# Side-chain changes in a nanobody against a Leptospira SpoIIAA-like protein

Target, the SpoIIAA-like protein from Leptospira: MIIFQCPTAVTEYQEDKKIVVLTQTGKNTGASLRDSLDKGVEALIQNKAVKWLSDNRNMGTHTAEDVEWVNNDWTPRAIKAGWKKWALVQPQSALSAMSEKNLVDFFATNGIEVKIFETPEEGFKWLESV

Starting nanobody, numbered sequentially along the chain: QVQLVESGGGLVQPGGSLRLSCAASGITFSIPLYGWYRQAPGKQRELVARSIGGIITDYADSVKGRFTISRDNDKSTVYLQMNSLKPEDTAVYYCNIVGTDWSTLDFRPSWGQGTQVTVSS

The predicted pose of the binder on its target:
Amino acid sequence: MIIFQCPTAVTEYQEDKKIVVLTQTGKNTGASLRDSLDKGVEALIQNKAVKWLSDNRNMGTHTAEDVEWVNNDWTPRAIKAGWKKWALVQPQSALSAMSEKNLVDFFATNGIEVKIFETPEEGFKWLESV
Amino acid sequence: QVQLVESGGGLVQPGGSLRLSCAASGITFSIPLYGWYRQAPGKQRELVARSIGGIITDYADSVKGRFTISRDNDKSTVYLQMNSLKPEDTAVYYCNIVGTDWSTLDFRPSWGQGTQVTVSS
Repeated sequence: MIIFQCPTAVTEYQEDKKIVVLTQTGKNTGASLRDSLDKGVEALIQNKAVKWLSDNRNMGTHTAEDVEWVNNDWTPRAIKAGWKKWALVQPQSALSAMSEKNLVDFFATNGIEVKIFETPEEGFKWLESV
Repeated sequence: QVQLVESGGGLVQPGGSLRLSCAASGITFSIPLYGWYRQAPGKQRELVARSIGGIITDYADSVKGRFTISRDNDKSTVYLQMNSLKPEDTAVYYCNIVGTDWSTLDFRPSWGQGTQVTVSS
């Protein structure tokens, strides 16, 4: 079920799998970024879900204000919402080994297991197995 | 590049107080993730206190009610207020800040060199 949609983002809740899905296309900024992310957290809370897939294959850059809000406001609320598993879909070449390690370590410290995939199909397969 | 300098350590008697500071440079905005860790001789580094945005704050059980983590974004500084100090708090204390960039997924940790805290009579 689509729970938020704009030109740059679609947030879905897949009720049968209990997975929040965020697809970002182009520059998802400002109100659309915040709404797309907040609807995902609402779905985690309302459904007692713990699994999130981000399809970032076509995502653009974020502003400094967006990054600050995500870091200081959204991230702690998402962690408190019970988020535990994150399938991150990106091109394999988009992230250096060191950046991947830092990302994985940050989220692991906060109780969230992160895995990176090239396709949504691989990400869903993993999320359904855990 | 983020650089961290800890200060405020020293020798203190049991029951005393110290305030550790961690001055950060190379940061353009607020400090989203910050923490203090400690390492006593022969032991592994352990979490003392950590905060995300000031909204989630975790303390080690051994320091709850005695230590308080905080930040001052205008000064790019993280603090650890340590009250009611005990000999078992003796360790090198390290500041940790994680710079996060969601556009590039860069979650680079930065660590200070450490400041010695010694609690003894």

All structures and outcomes described here are computational predictions, not measurements.

## R50S and F107L

This variant is predicted to bind less avidly than the starting design, which remains the template. In the template, binder R50 in CDR2 hydrogen-bonds to the backbone of target T109, and binder F107 in CDR3 rests against target N102, L103, F106 and F107. Smaller side chains may weaken both contacts, but the variant cannot be placed reliably.

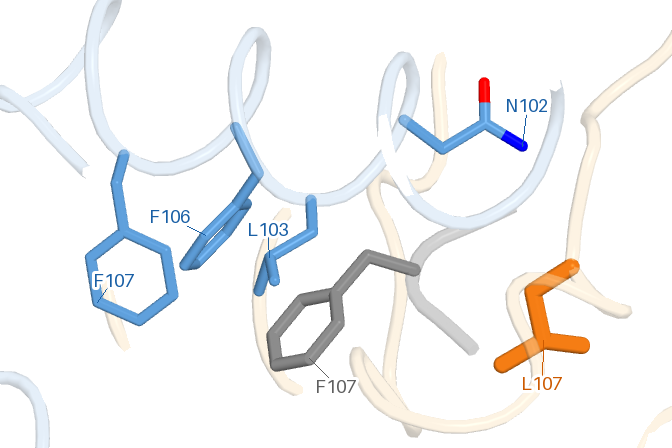
F107L overlaid on the template pose, with the old side chain gray, the new one orange, and target N102, L103, F106 and F107 blue. Here and below, any dashes link polar atoms that lie close in one sampled model; the text follows the consensus of the predictions, so the two can differ.

## S30T, L105I and F107H

Modelled binding is weaker than that of the template, which is kept. Binder S30 originally hydrogen-bonds to target E68 and N72, and binder L105 touches target L88 and L95. The variant's position is uncertain, although polar histidine plausibly suits the largely hydrophobic patch around binder position 107 poorly.

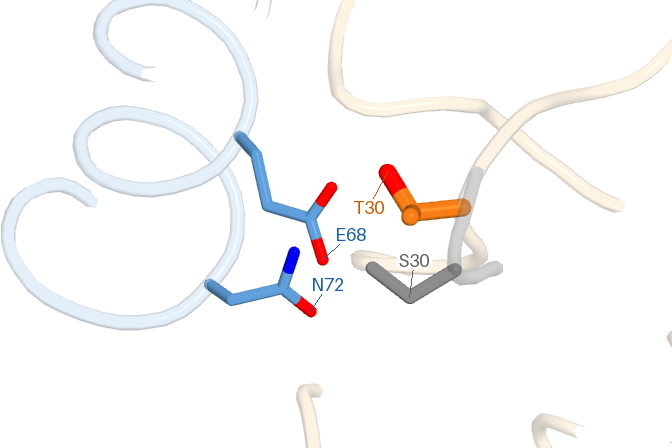
S30T overlaid on the template pose, beside target E68 and N72.

## I55L, D101S and L105D

Association is predicted to be disfavored, and the changes are dropped. In the template, binder I55 lies against target P76 and binder D101 grazes target V67. No dependable pose emerges, but putting a charged aspartate beside target L88 and L95 is a likely cost.

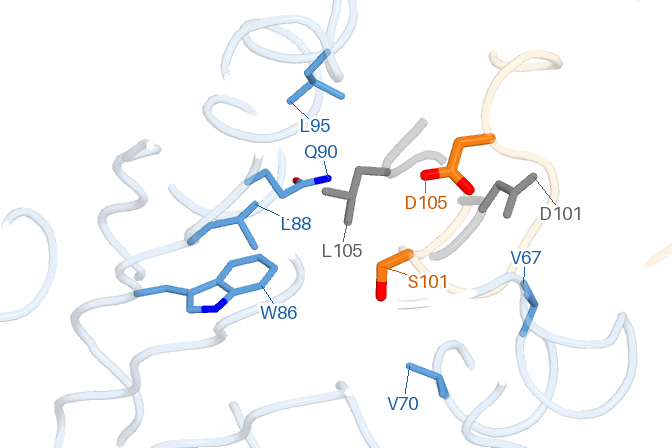
L105D and D101S overlaid on the template pose, near target V67, W86, L88 and L95.

## R50S and S103G

For this pair, computed binding is lower, so the template stands. The changes remove the binder side chains that hydrogen-bond to the target backbone at T109 and H62. Either loss could matter, though the variant's own contacts are unresolved.

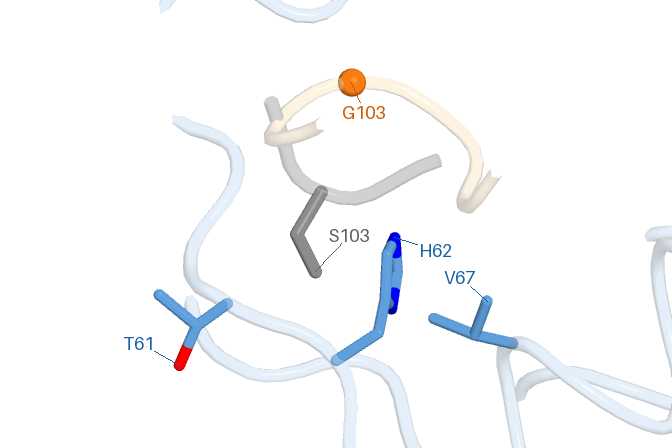
S103G overlaid on the template pose, beside target T61, H62 and V67.

## P32I and L105F

Predicted binding rises sharply, and this variant becomes the template. Binder P32 in CDR1 touches only target N71, whereas I32 also reaches target T75 and F106. Binder F105 gives up the leucine's contact with target L95, keeps L88, and adds M59, W86, Q90 and L103. Both larger hydrophobic side chains appear to fill their sites better, outweighing losses that include a hydrogen bond from binder T100 to target N71. This step does not separate their contributions.

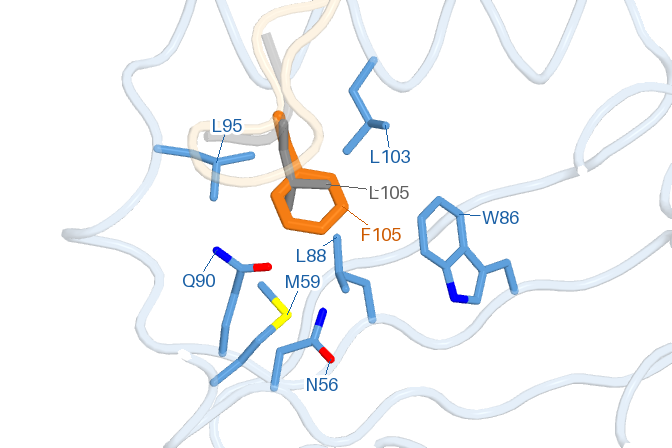
L105F among target M59, W86, L88, Q90, L95 and L103.

## G99S and D101N

The variant is expected to bind about as well as the template and is not adopted. Binder position 99 has no stable target contact in either form, and N101 loses only a glancing touch on target V67. Elsewhere, hydrogen bonds lost to target N71 and N102 may offset gains at T61, H62 and V67.

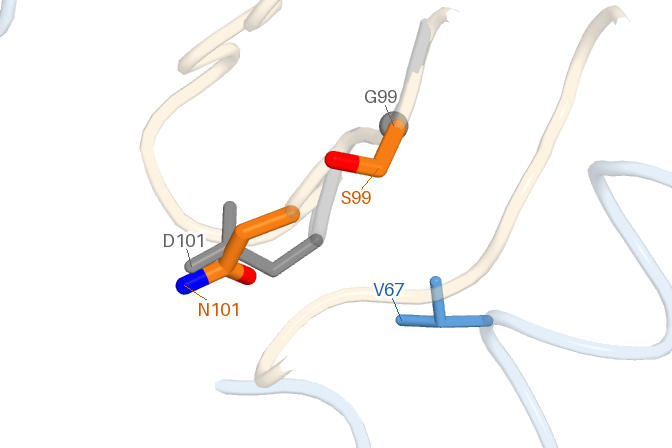
D101N and G99S, with target V67.

## I56A and F107I

Modelled binding is far weaker, leaving the template unchanged. Binder I56 covers target P76, I79 and K80, a surface alanine is probably too short to span. Isoleucine at binder position 107 removes the ring that meets target F106 and F107. Lost packing is only an inference, since the variant has no reliable placement.

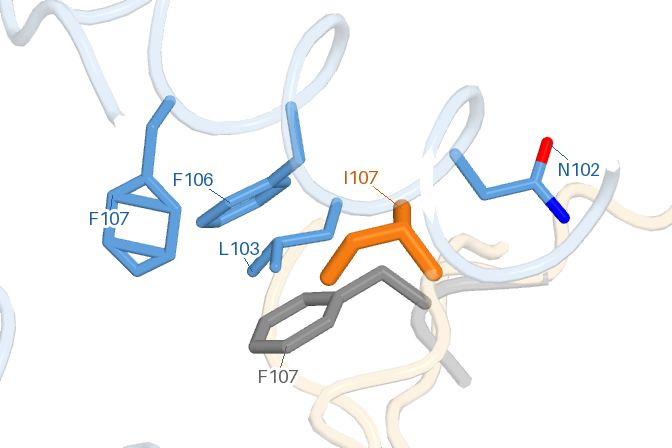
F107I overlaid on the template pose, beside target N102, L103, F106 and F107.

## Y34R, G99S and T100S

Association is predicted to be favored, and all three changes enter the template. Binder S100 hydrogen-bonds to target N71 through its side chain, where T100 uses its backbone. Binder R34 brushes target N72, while Y34 and both residues at binder position 99 lack steady contacts. Nearby, binder W102 gains target V67 and binder S103 engages target T61 and H62, although some contacts with target N72, N102 and F106 lapse. CDR3 may settle more favorably, but no single change can be credited.

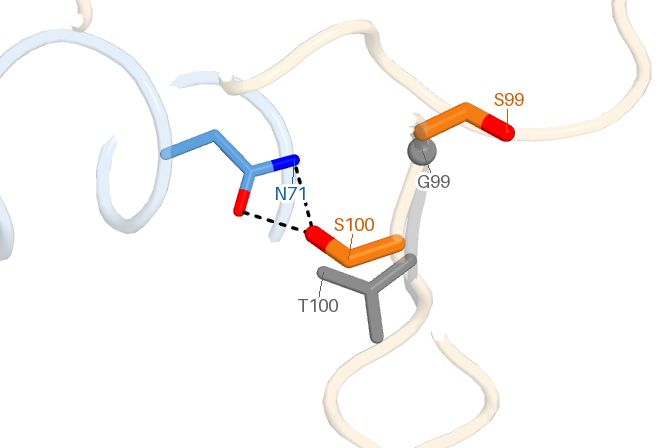
T100S and G99S, with target N71.

## S100G, D101N and F107W

Computed binding holds steady, and the template is retained. Binder G100 reaches target N71 through a backbone hydrogen bond, and N101, like the aspartate, only skims target V67. Binder W107 preserves the phenylalanine's contacts with target N102, L103, F106 and F107, suggesting that this patch accepts a larger aromatic ring.

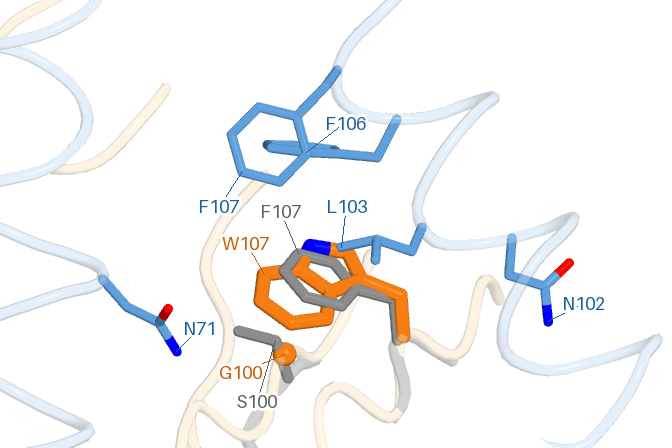
F107W and S100G, with target N71, N102, L103, F106 and F107.

## I55G, V98T and S100K

Predicted binding falls steeply, and the changes are discarded. Binder G55 trades packing against target D73 and P76 for a backbone hydrogen bond to target K80, and binder I52 also loses its hold on target P76. Binder T98 loses a faint contact with target F106, while binder K100 bonds to target N71 only through its backbone. New hydrogen bonds to target N72 apparently cannot make up for the lost nonpolar packing.

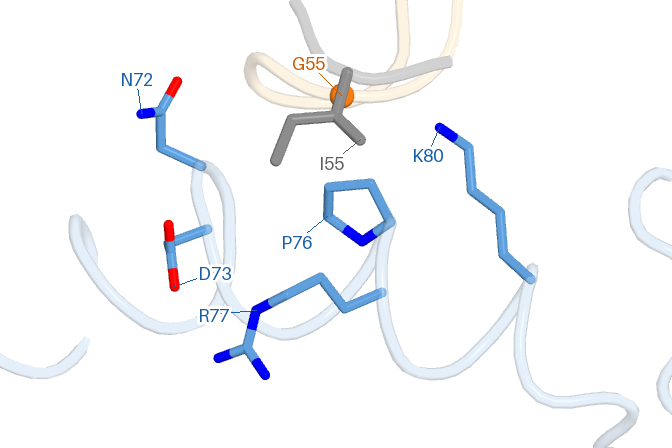
I55G beside target N72, D73, P76, R77 and K80.

## I56M and F105R

This variant is expected to bind less avidly, so the template stays. Binder M56 keeps target I79 and K80 but loses P76. Binder R105 leaves the pocket formed by target M59, W86, L88 and Q90 and rests on L95, probably because its charge suits that mostly nonpolar site poorly. The hydrogen bond from binder S100 to target N71 also disappears.

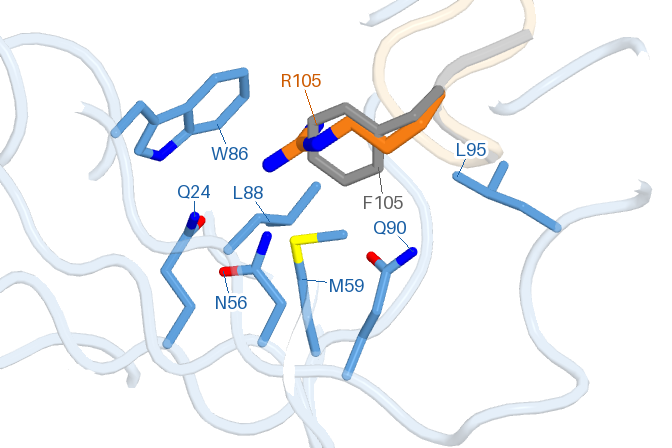
F105R with target M59, W86, L88, Q90 and L95.

## S30T and S103D

Modelled binding is on par with that of the template, which is kept. Binder T30 retains hydrogen bonds to target N71 but loses the serine's bond to E68 and its contact with V67. Binder D103 preserves the contacts with target T61 and the H62 backbone and adds a bond to the H62 side chain. Both positions seem to tolerate another small polar residue.

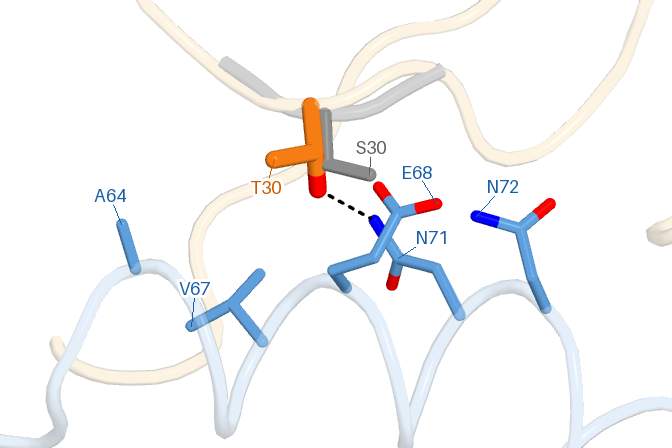
S30T beside target V67, E68, N71 and N72.

## I32P, S99L and S100T

Association is predicted to be strongly disfavored, and the variant is set aside. Proline at binder position 32 loses target T75, and binder T100 merely grazes target V67 and N71, without the serine's hydrogen bond. Both reversions undo parts of earlier gains. Binder L99, like S99, makes no steady target contact, so any cost from its bulk is not evident in its own contacts.

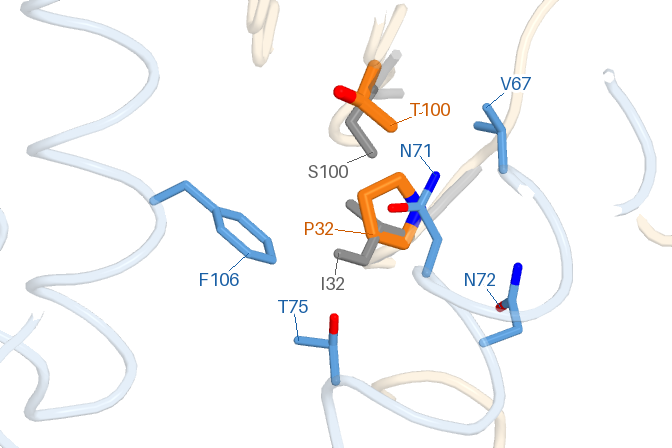
I32P and S100T, with target V67, N71, T75 and F106.

## R34Y and F105M

For this step, computed binding is about level, and the template is unchanged. Binder Y34 loses only a marginal contact with target N72, hinting that the arginine contributes little. Binder M105 keeps target W86 and L88 while losing M59 and Q90, so a flexible hydrophobic side chain may suffice in this pocket.

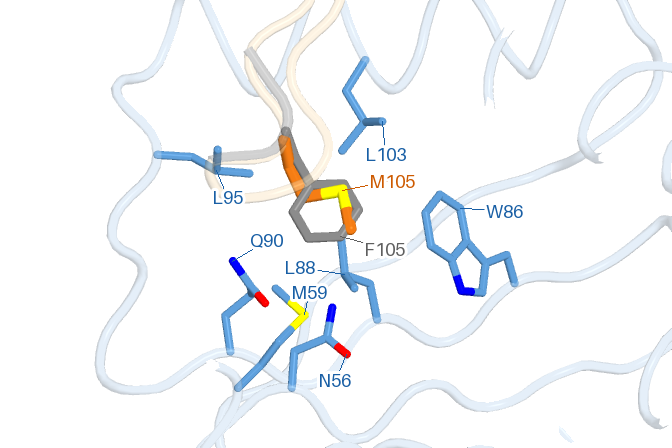
F105M among target M59, W86, L88 and Q90.

## S103H and T104D

Predicted binding stays essentially flat, and neither change is carried forward. Binder H103 still lies against target T61 but loses the hydrogen bond to the H62 backbone. Binder T104 skims target A94 and L95, and D104 only the latter, which may explain why a charge is tolerated there.

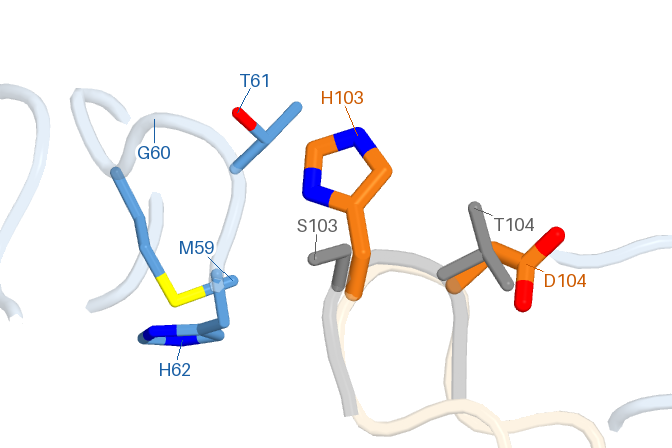
S103H and T104D near target M59, G60, T61 and H62.

## The resulting design and the target's preferences

The best design carries P32I, Y34R, G99S, T100S and L105F, and is predicted to bind far better than the starting nanobody, with a confidently modelled interface.

Final sequence: QVQLVESGGGLVQPGGSLRLSCAASGITFSIILRGWYRQAPGKQRELVARSIGGIITDYADSVKGRFTISRDNDKSTVYLQMNSLKPEDTAVYYCNIVSSDWSTFDFRPSWGQGTQVTVSS

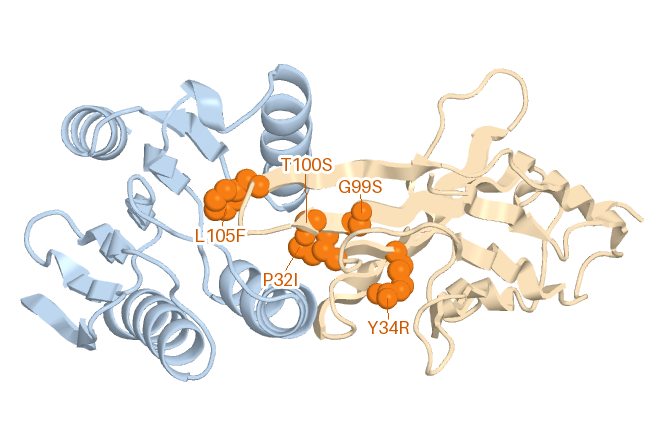
The final complex, with the target pale blue, the binder pale orange, and side chains that differ from the start as orange spheres.

The predictions favor large hydrophobic side chains in CDR3. Binder position 105 suits phenylalanine or methionine against target W86 and L88, and position 107 suits phenylalanine or tryptophan against target L103, F106 and F107. Binder W102, never varied, sits against target V67, V70, W86 and F107. Outside CDR3, the favored designs place binder I32 against target T75 and F106, and binder I52, I55 and I56 around target P76.

Polar contacts center on target N71, which hydrogen-bonds to binder S30, S100 and W102. Small residues appear suitable at binder positions 30 and 100, while positions 34, 101, 103 and 104 allow some variety.

The predictions disfavor variants that put a charge at binder position 105, use leucine, isoleucine or histidine at 107, truncate 50, 55 or 56, or restore proline at 32. Because every step combines changes, these preferences are inferred from patterns across variants.